The target is a Glyoxalase/Bleomycin resistance protein/Dioxygenase superfamily protein from Lactonifactor.

Target sequence: MTRELKGGHIGLMTNDMEGTLKWYTETLGFRKTGEFVAPDGAAICFIRNGEITYELIQPPVELPQEACSKVDHYCFESKDIEKDFEECKEKGCRFTTDGIMEAPFWEKGIRFFKIAGASGEELEFCQIL

Starting minibinder sequence: GRPKYNPEYAEAYLAIRAAVMAVQIAVSEGDREELKKAVAELERLLGEKRYDYFDVPREYAEEMKEKYLN

Co-folded model of the target and the binder:
Amino acid sequence: MTRELKGGHIGLMTNDMEGTLKWYTETLGFRKTGEFVAPDGAAICFIRNGEITYELIQPPVELPQEACSKVDHYCFESKDIEKDFEECKEKGCRFTTDGIMEAPFWEKGIRFFKIAGASGEELEFCQIL
Amino acid sequence: GRPKYNPEYAEAYLAIRAAVMAVQIAVSEGDREELKKAVAELERLLGEKRYDYFDVPREYAEEMKEKYLN
Repeated sequence: MTRELKGGHIGLMTNDMEGTLKWYTETLGFRKTGEFVAPDGAAICFIRNGEITYELIQPPVELPQEACSKVDHYCFESKDIEKDFEECKEKGCRFTTDGIMEAPFWEKGIRFFKIAGASGEELEFCQIL
Repeated sequence: GRPKYNPEYAEAYLAIRAAVMAVQIAVSEGDREELKKAVAELERLLGEKRYDYFDVPREYAEEMKEKYLN
């Protein structure tokens, strides 16, 4: 990338949304900036402190604690998602989505794609419309 | 309530998430035939007993049929 990347959010699974919200709020000074229920039934809550945003994800059933103790995914904010997609393609990135996708989140929707990082981690580029 | 950890329920959730994603993709692409198939698969999964905890995906399936398939 020849352009400066901007952090979007860090995805984190939790089996205890209320406790996680309380801990990040009271311990690390985060504040809630949004919430919704995903179509698969997961409760989603966004929290922010300064330039750091977490997407907290509580599935409708409990997961093994291992899934909740690690970063689920990292998302970069994209200002030009077609350009970011083409640059990732030119550099030979391994895409885990089929092209640039759209989803009806937030007011006007989002466009995004995902790639696997060098160690297999899930990385996302997201453009909020 | 939210059920306590059970490997069968965790596996069921992953299946539901994948099926919901297929519906979202079909909606995004405007592919009515793929949407029909994706909704049918989601509904097929939700008809099994182990998916009784998944009310939101049931409502989502009905919404997608009403919006895009009627």

All structures and binding effects described here are computed, not measured.

The first variant, Y13->V/P57->N, is predicted to destabilize the complex relative to the starting binder. Binder Y13 hydrogen-bonds to target D40 and lies against P59, P60 and V61, while binder P57 also touches D40. The variant cannot be placed reliably on the target. Valine lacks tyrosine's reach and hydroxyl, a plausible cause, though either mutation may contribute. The starting binder remains the parent sequence, the best design so far and the basis for the next variant.

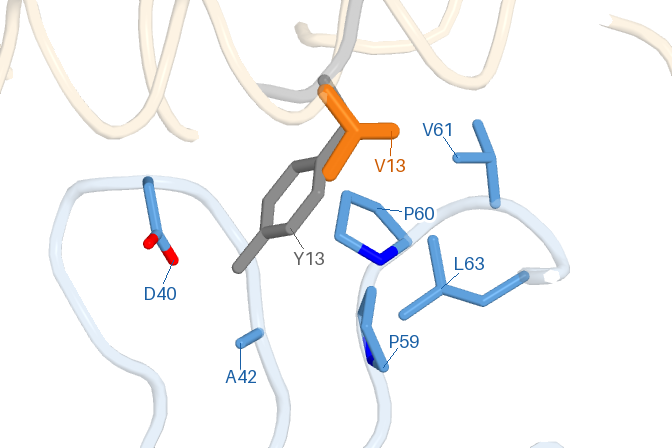
Y13->V overlaid on the parent's pose, with the old side chain gray, the new one orange and target residues, including D40 and P59 to V61, blue. The close-ups each come from a single predicted structure, whose polar contacts are dashed; the description keeps to bonds found in a majority of the models.

The L14->F/M64->I variant is a stronger predicted binder than the parent sequence. L14, in the binder's first helix, has no steady partner, whereas F14 reaches target L63. Binder position 64, in the third helix, makes no lasting contact either way, so the new hydrophobic contact is the likelier explanation. Both mutations are kept.

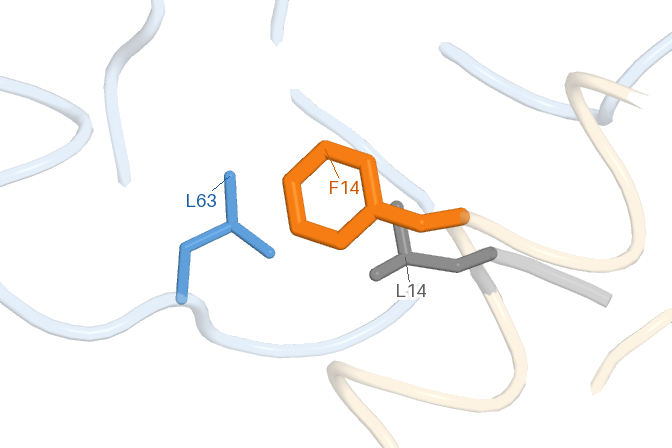
L14->F beside target L63.

Versus the parent sequence, K4->P/E29->R is predicted to bind better. Binder E29 holds a negative charge near target D98, and arginine turns that likely repulsion into a salt bridge. Binder position 4 only grazes target E62 before and after, though proline might stiffen its loop. Both mutations carry forward.

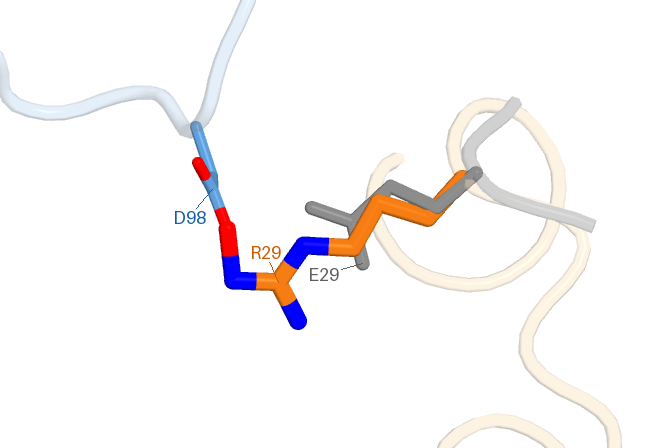
E29->R beside target D98.

With V20->G/M21->F in place, predicted binding falls sharply. Glycine gives up valine's packing against target P39 and D40, and may also weaken the first helix. Binder M21 rests on target M101, whereas phenylalanine only brushes M101 and K114. Both positions lose packing, and neither mutation is kept.

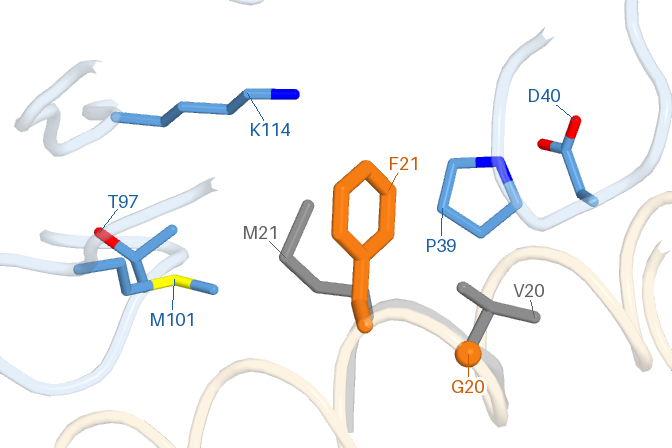
V20->G/M21->F with target P39, D40, M101 and K114.

Y5->N/Y9->W is worth a look, because it greatly impairs modelled binding. In the parent sequence, Y5 lies along target E62, L63 and P64, with a backbone hydrogen bond to E62, and binder Y9 touches target V61. No dependable bound structure emerges, so lost ring packing at position 5 and crowding at position 9 are only possibilities. The parent sequence stands.

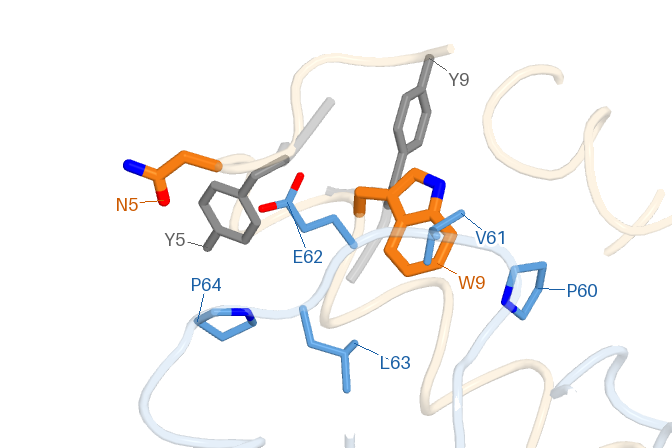
Y5->N/Y9->W overlaid on the parent's pose, along target P60 to P64.

The complex bearing P3->V/V20->I is predicted to be looser than the parent's. Binder V3 still touches target V61 and adds a backbone hydrogen bond to E62, while binder I20 stays on target P39 and D40. Elsewhere, binder Y13 gains contact with target V61 and binder I16 loses target D40. These contacts do not explain the decline, and the variant is dropped.

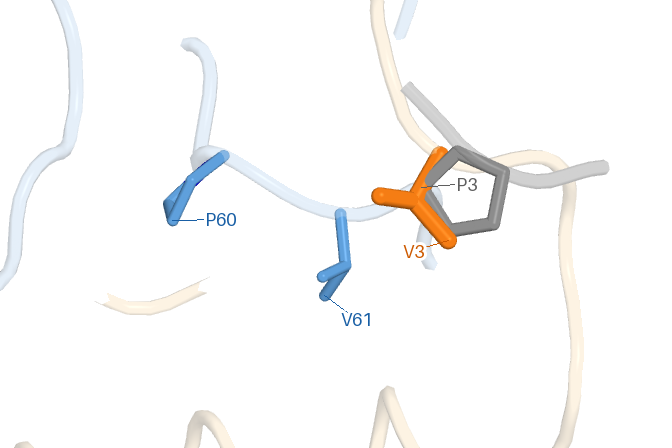
P3->V beside target P60 and V61.

F14->Y/V20->I strongly destabilizes the modelled complex. The parent's F14 sits on target L63 and its V20 on target P39 and D40, but the variant has no trustworthy placement. An added hydroxyl may suit the leucine contact poorly. V20->I has now appeared in two losing variants, though never alone. Both mutations are discarded.

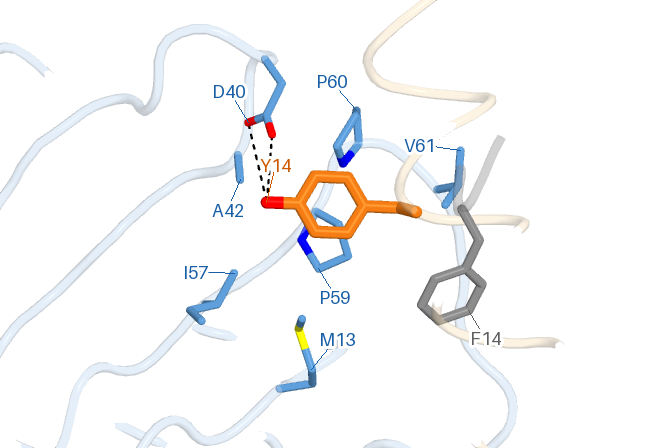
F14->Y with target residues including M13, D40 and P59 to V61.

The R2->A/A10->T variant is a weaker predicted binder than the parent sequence. Binder R2 hydrogen-bonds to the target backbone at N15, P59 and V61 and to the N15 side chain, whereas alanine holds no steady contact. The binder adopts a different pose, with its position 10 leaving target L63 to touch M101 and hydrogen-bond to the E102 backbone. This suggests that the arginine anchors the original orientation. The parent sequence is retained.

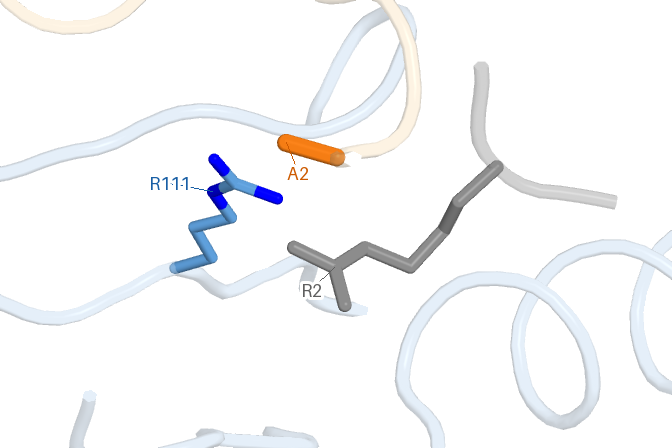
R2->A near target R111, with the old binder overlaid on the new pose.

Versus the parent sequence, M21->H/I25->A is expected to bind better. Histidine preserves methionine's contact with target M101, while alanine gives up most of isoleucine's. Binder Q24 now reaches M101, and binder R2 and Y13 gain contact with target V61, although binder I16 leaves target D40 and binder R17 loses a salt bridge to target D72. Less bulk at position 25 may let the helix settle differently. This variant becomes the parent sequence.

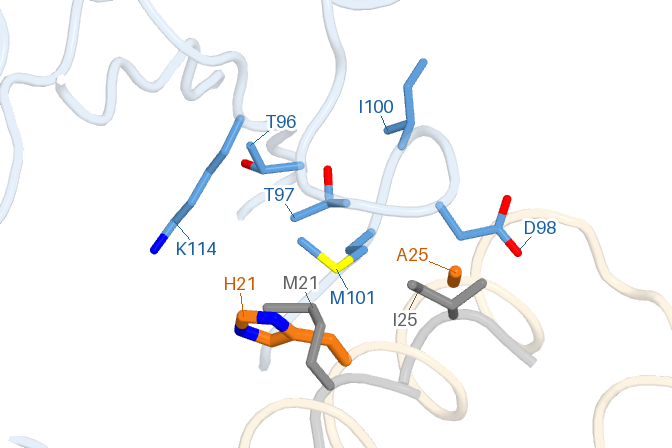
M21->H/I25->A with target D98, I100, M101 and K114.

With Y5->F/F54->N in place, computed binding falls steeply. Binder Y5 normally lines target E62 to P64, and binder F54, in another loop, covers target P60 and V61. The variant's placement is uncertain. Trading a hydrophobic ring for a small polar group at position 54 is the more drastic change, but the missing tyrosine hydroxyl could also matter. Neither mutation is kept.

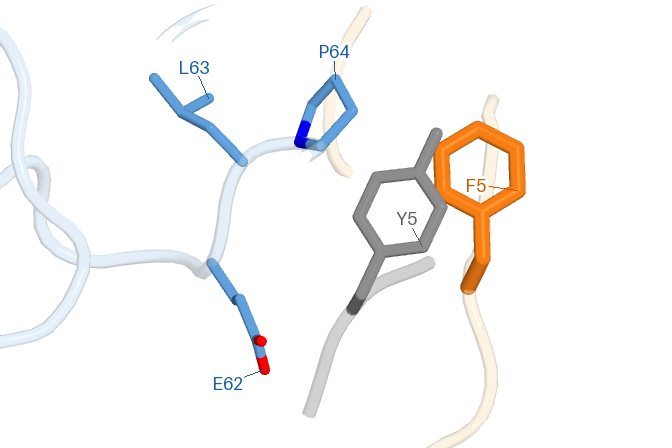
Y5->F overlaid on the parent's pose, beside target E62, L63 and P64.

Y13->R/R29->T deserves attention because it severely impairs predicted binding. It replaces both the tyrosine that links target D40 with P59 to V61 and the arginine that binds target D98 through a salt bridge and a hydrogen bond to its backbone. No reliable pose is found, plausibly because two anchors go at once. The parent sequence is unchanged.

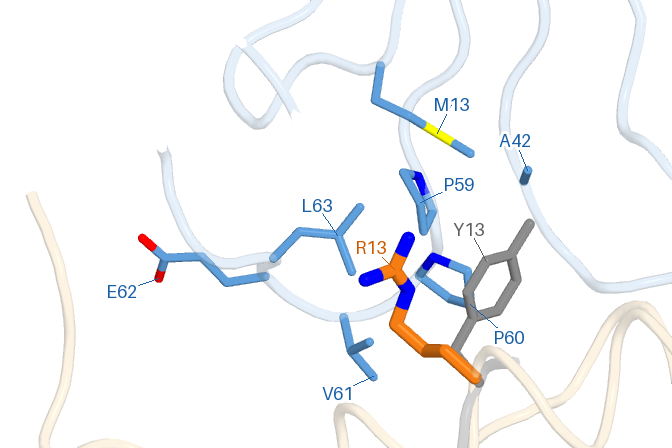
Y13->R overlaid on the parent's pose, near target P59 to L63.

The complex bearing P3->A/A10->E is predicted to be tighter than the parent's. Binder A3 keeps proline's contact with target V61 and adds backbone hydrogen bonds to P60 and E62. Unlike proline, alanine has a backbone NH to donate, which may help this pairing. Binder E10 rests against target P64, which alanine only skimmed, and binder I16 regains target D40. Both mutations are adopted, with their shares of the gain unresolved.

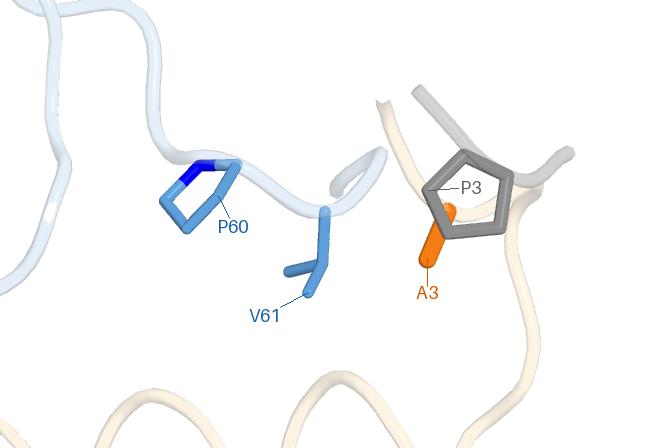
P3->A beside target P60 and V61.

E10->Q/A25->M destabilizes the modelled complex. Binder position 10 shifts from target P64 to L63, and methionine presses against target D98 and M101, which alanine hardly reached. Binder R2 loses contact with target E62. Although two like-charge pairings also disappear, the variant is rejected, consistent with a preference for a small residue at position 25.

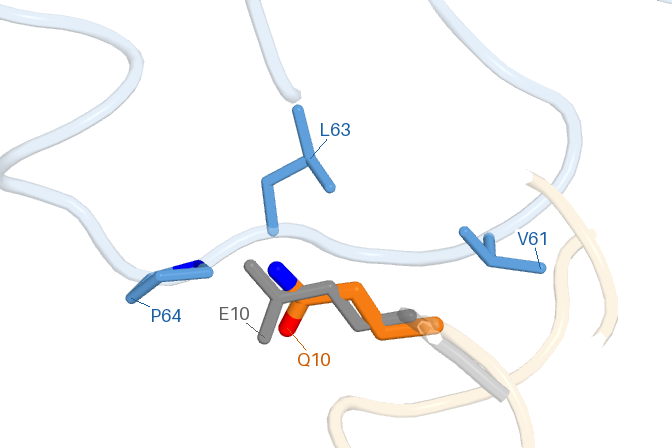
E10->Q with target V61, L63 and P64.

The Y13->T/Q24->L variant is a far weaker predicted binder than the parent sequence. Threonine loses the hydrogen bond to target D40 and scarcely reaches P59 to V61. Binder position 24 moves from target M101 and E102 to E102 and A103, and binder F14 loses target L63. Removing the tyrosine again looks costly, and the variant is set aside.

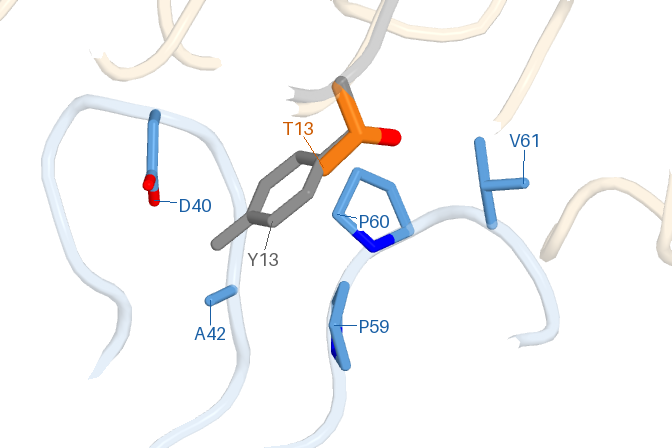
Y13->T with target D40, A42 and P59 to V61.

Versus the parent sequence, Y9->F/R17->T is predicted to bind worse. Either ring at binder position 9 touches target V61. Threonine adds a hydrogen bond to target D40 and removes a positive charge near target K114, both seemingly helpful. However, binder F14 and I16 lose their respective contacts with target L63 and D40, which may outweigh those gains. The parent sequence stays.

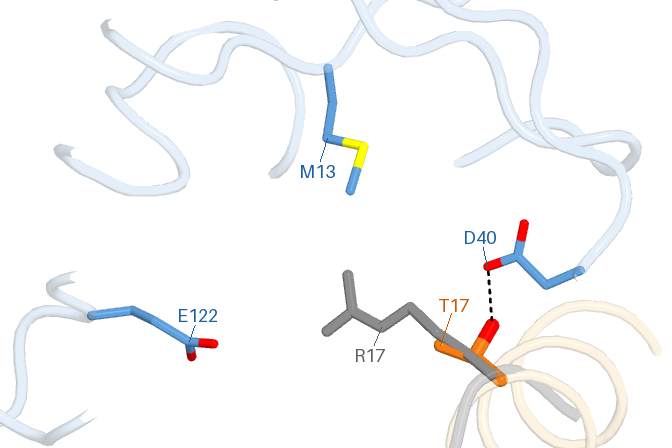
R17->T with target M13, D40 and E122.

With Y5->H/V56->R in place, predicted binding falls. Histidine keeps tyrosine's contacts with target E62 and P64 but loses L63. Arginine, in the third helix, retains valine's contacts with target V37, P39 and G41 and adds a hydrogen bond to the V37 backbone. Target D40 gains a salt bridge with binder R17 but loses binder I16. The new polar bonds may not repay the lost packing, and neither mutation is kept.

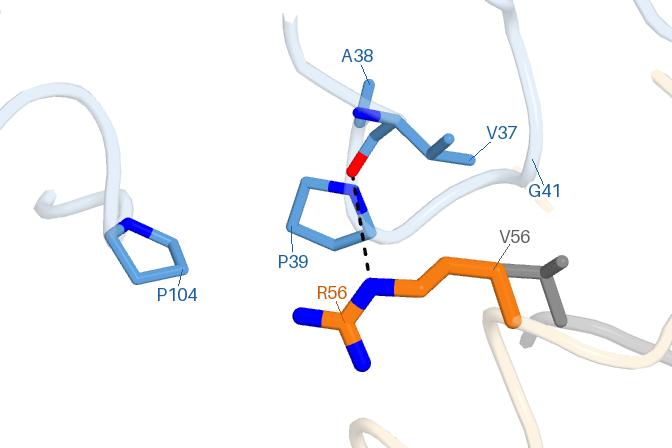
V56->R with target V37, P39, G41 and P104.

The best design overall carries P3->A/K4->P/A10->E/L14->F/M21->H/I25->A/E29->R/M64->I. It is predicted to bind far better than the starting binder, and its interface is modelled with confidence.

Final sequence: GRAPYNPEYEEAYFAIRAAVHAVQAAVSRGDREELKKAVAELERLLGEKRYDYFDVPREYAEEIKEKYLN

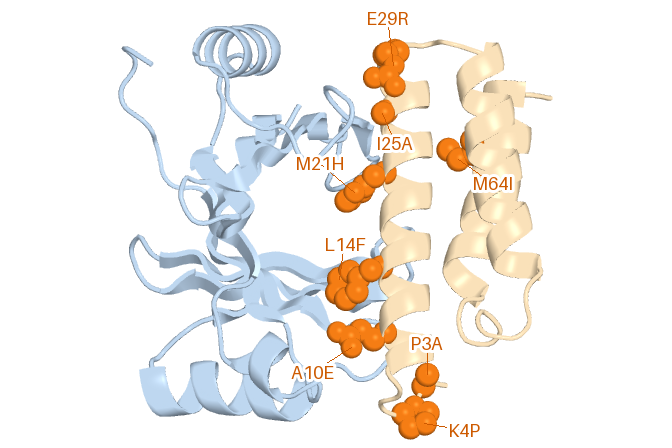
The final complex, with the target pale blue, the binder pale orange and side chains that differ from the start as orange spheres.

Since mutations come in pairs, preferences at single positions remain inferences. The predictions favor a binder that grips the target's P59 to P64 loop, using arginine at position 2 for hydrogen bonds, alanine at 3 for backbone pairing, aromatic rings at 5, 9, 13, 14 and 54, and glutamate at 10. Tyrosine suits position 13 because it also hydrogen-bonds to target D40, while binder valines 20 and 56 cover the area around target P39. Near target D98 and M101, the favored binder has a positive charge at 29, histidine at 21 and a small side chain at 25.

The predictions disfavor removing binder R2, replacing the tyrosines at 5 and 13 or the ring at 54, putting glycine or isoleucine at 20, restoring bulk at 25, and facing target D98 with an acidic residue at 29. They also argue against trading established packing for an extra hydrogen bond.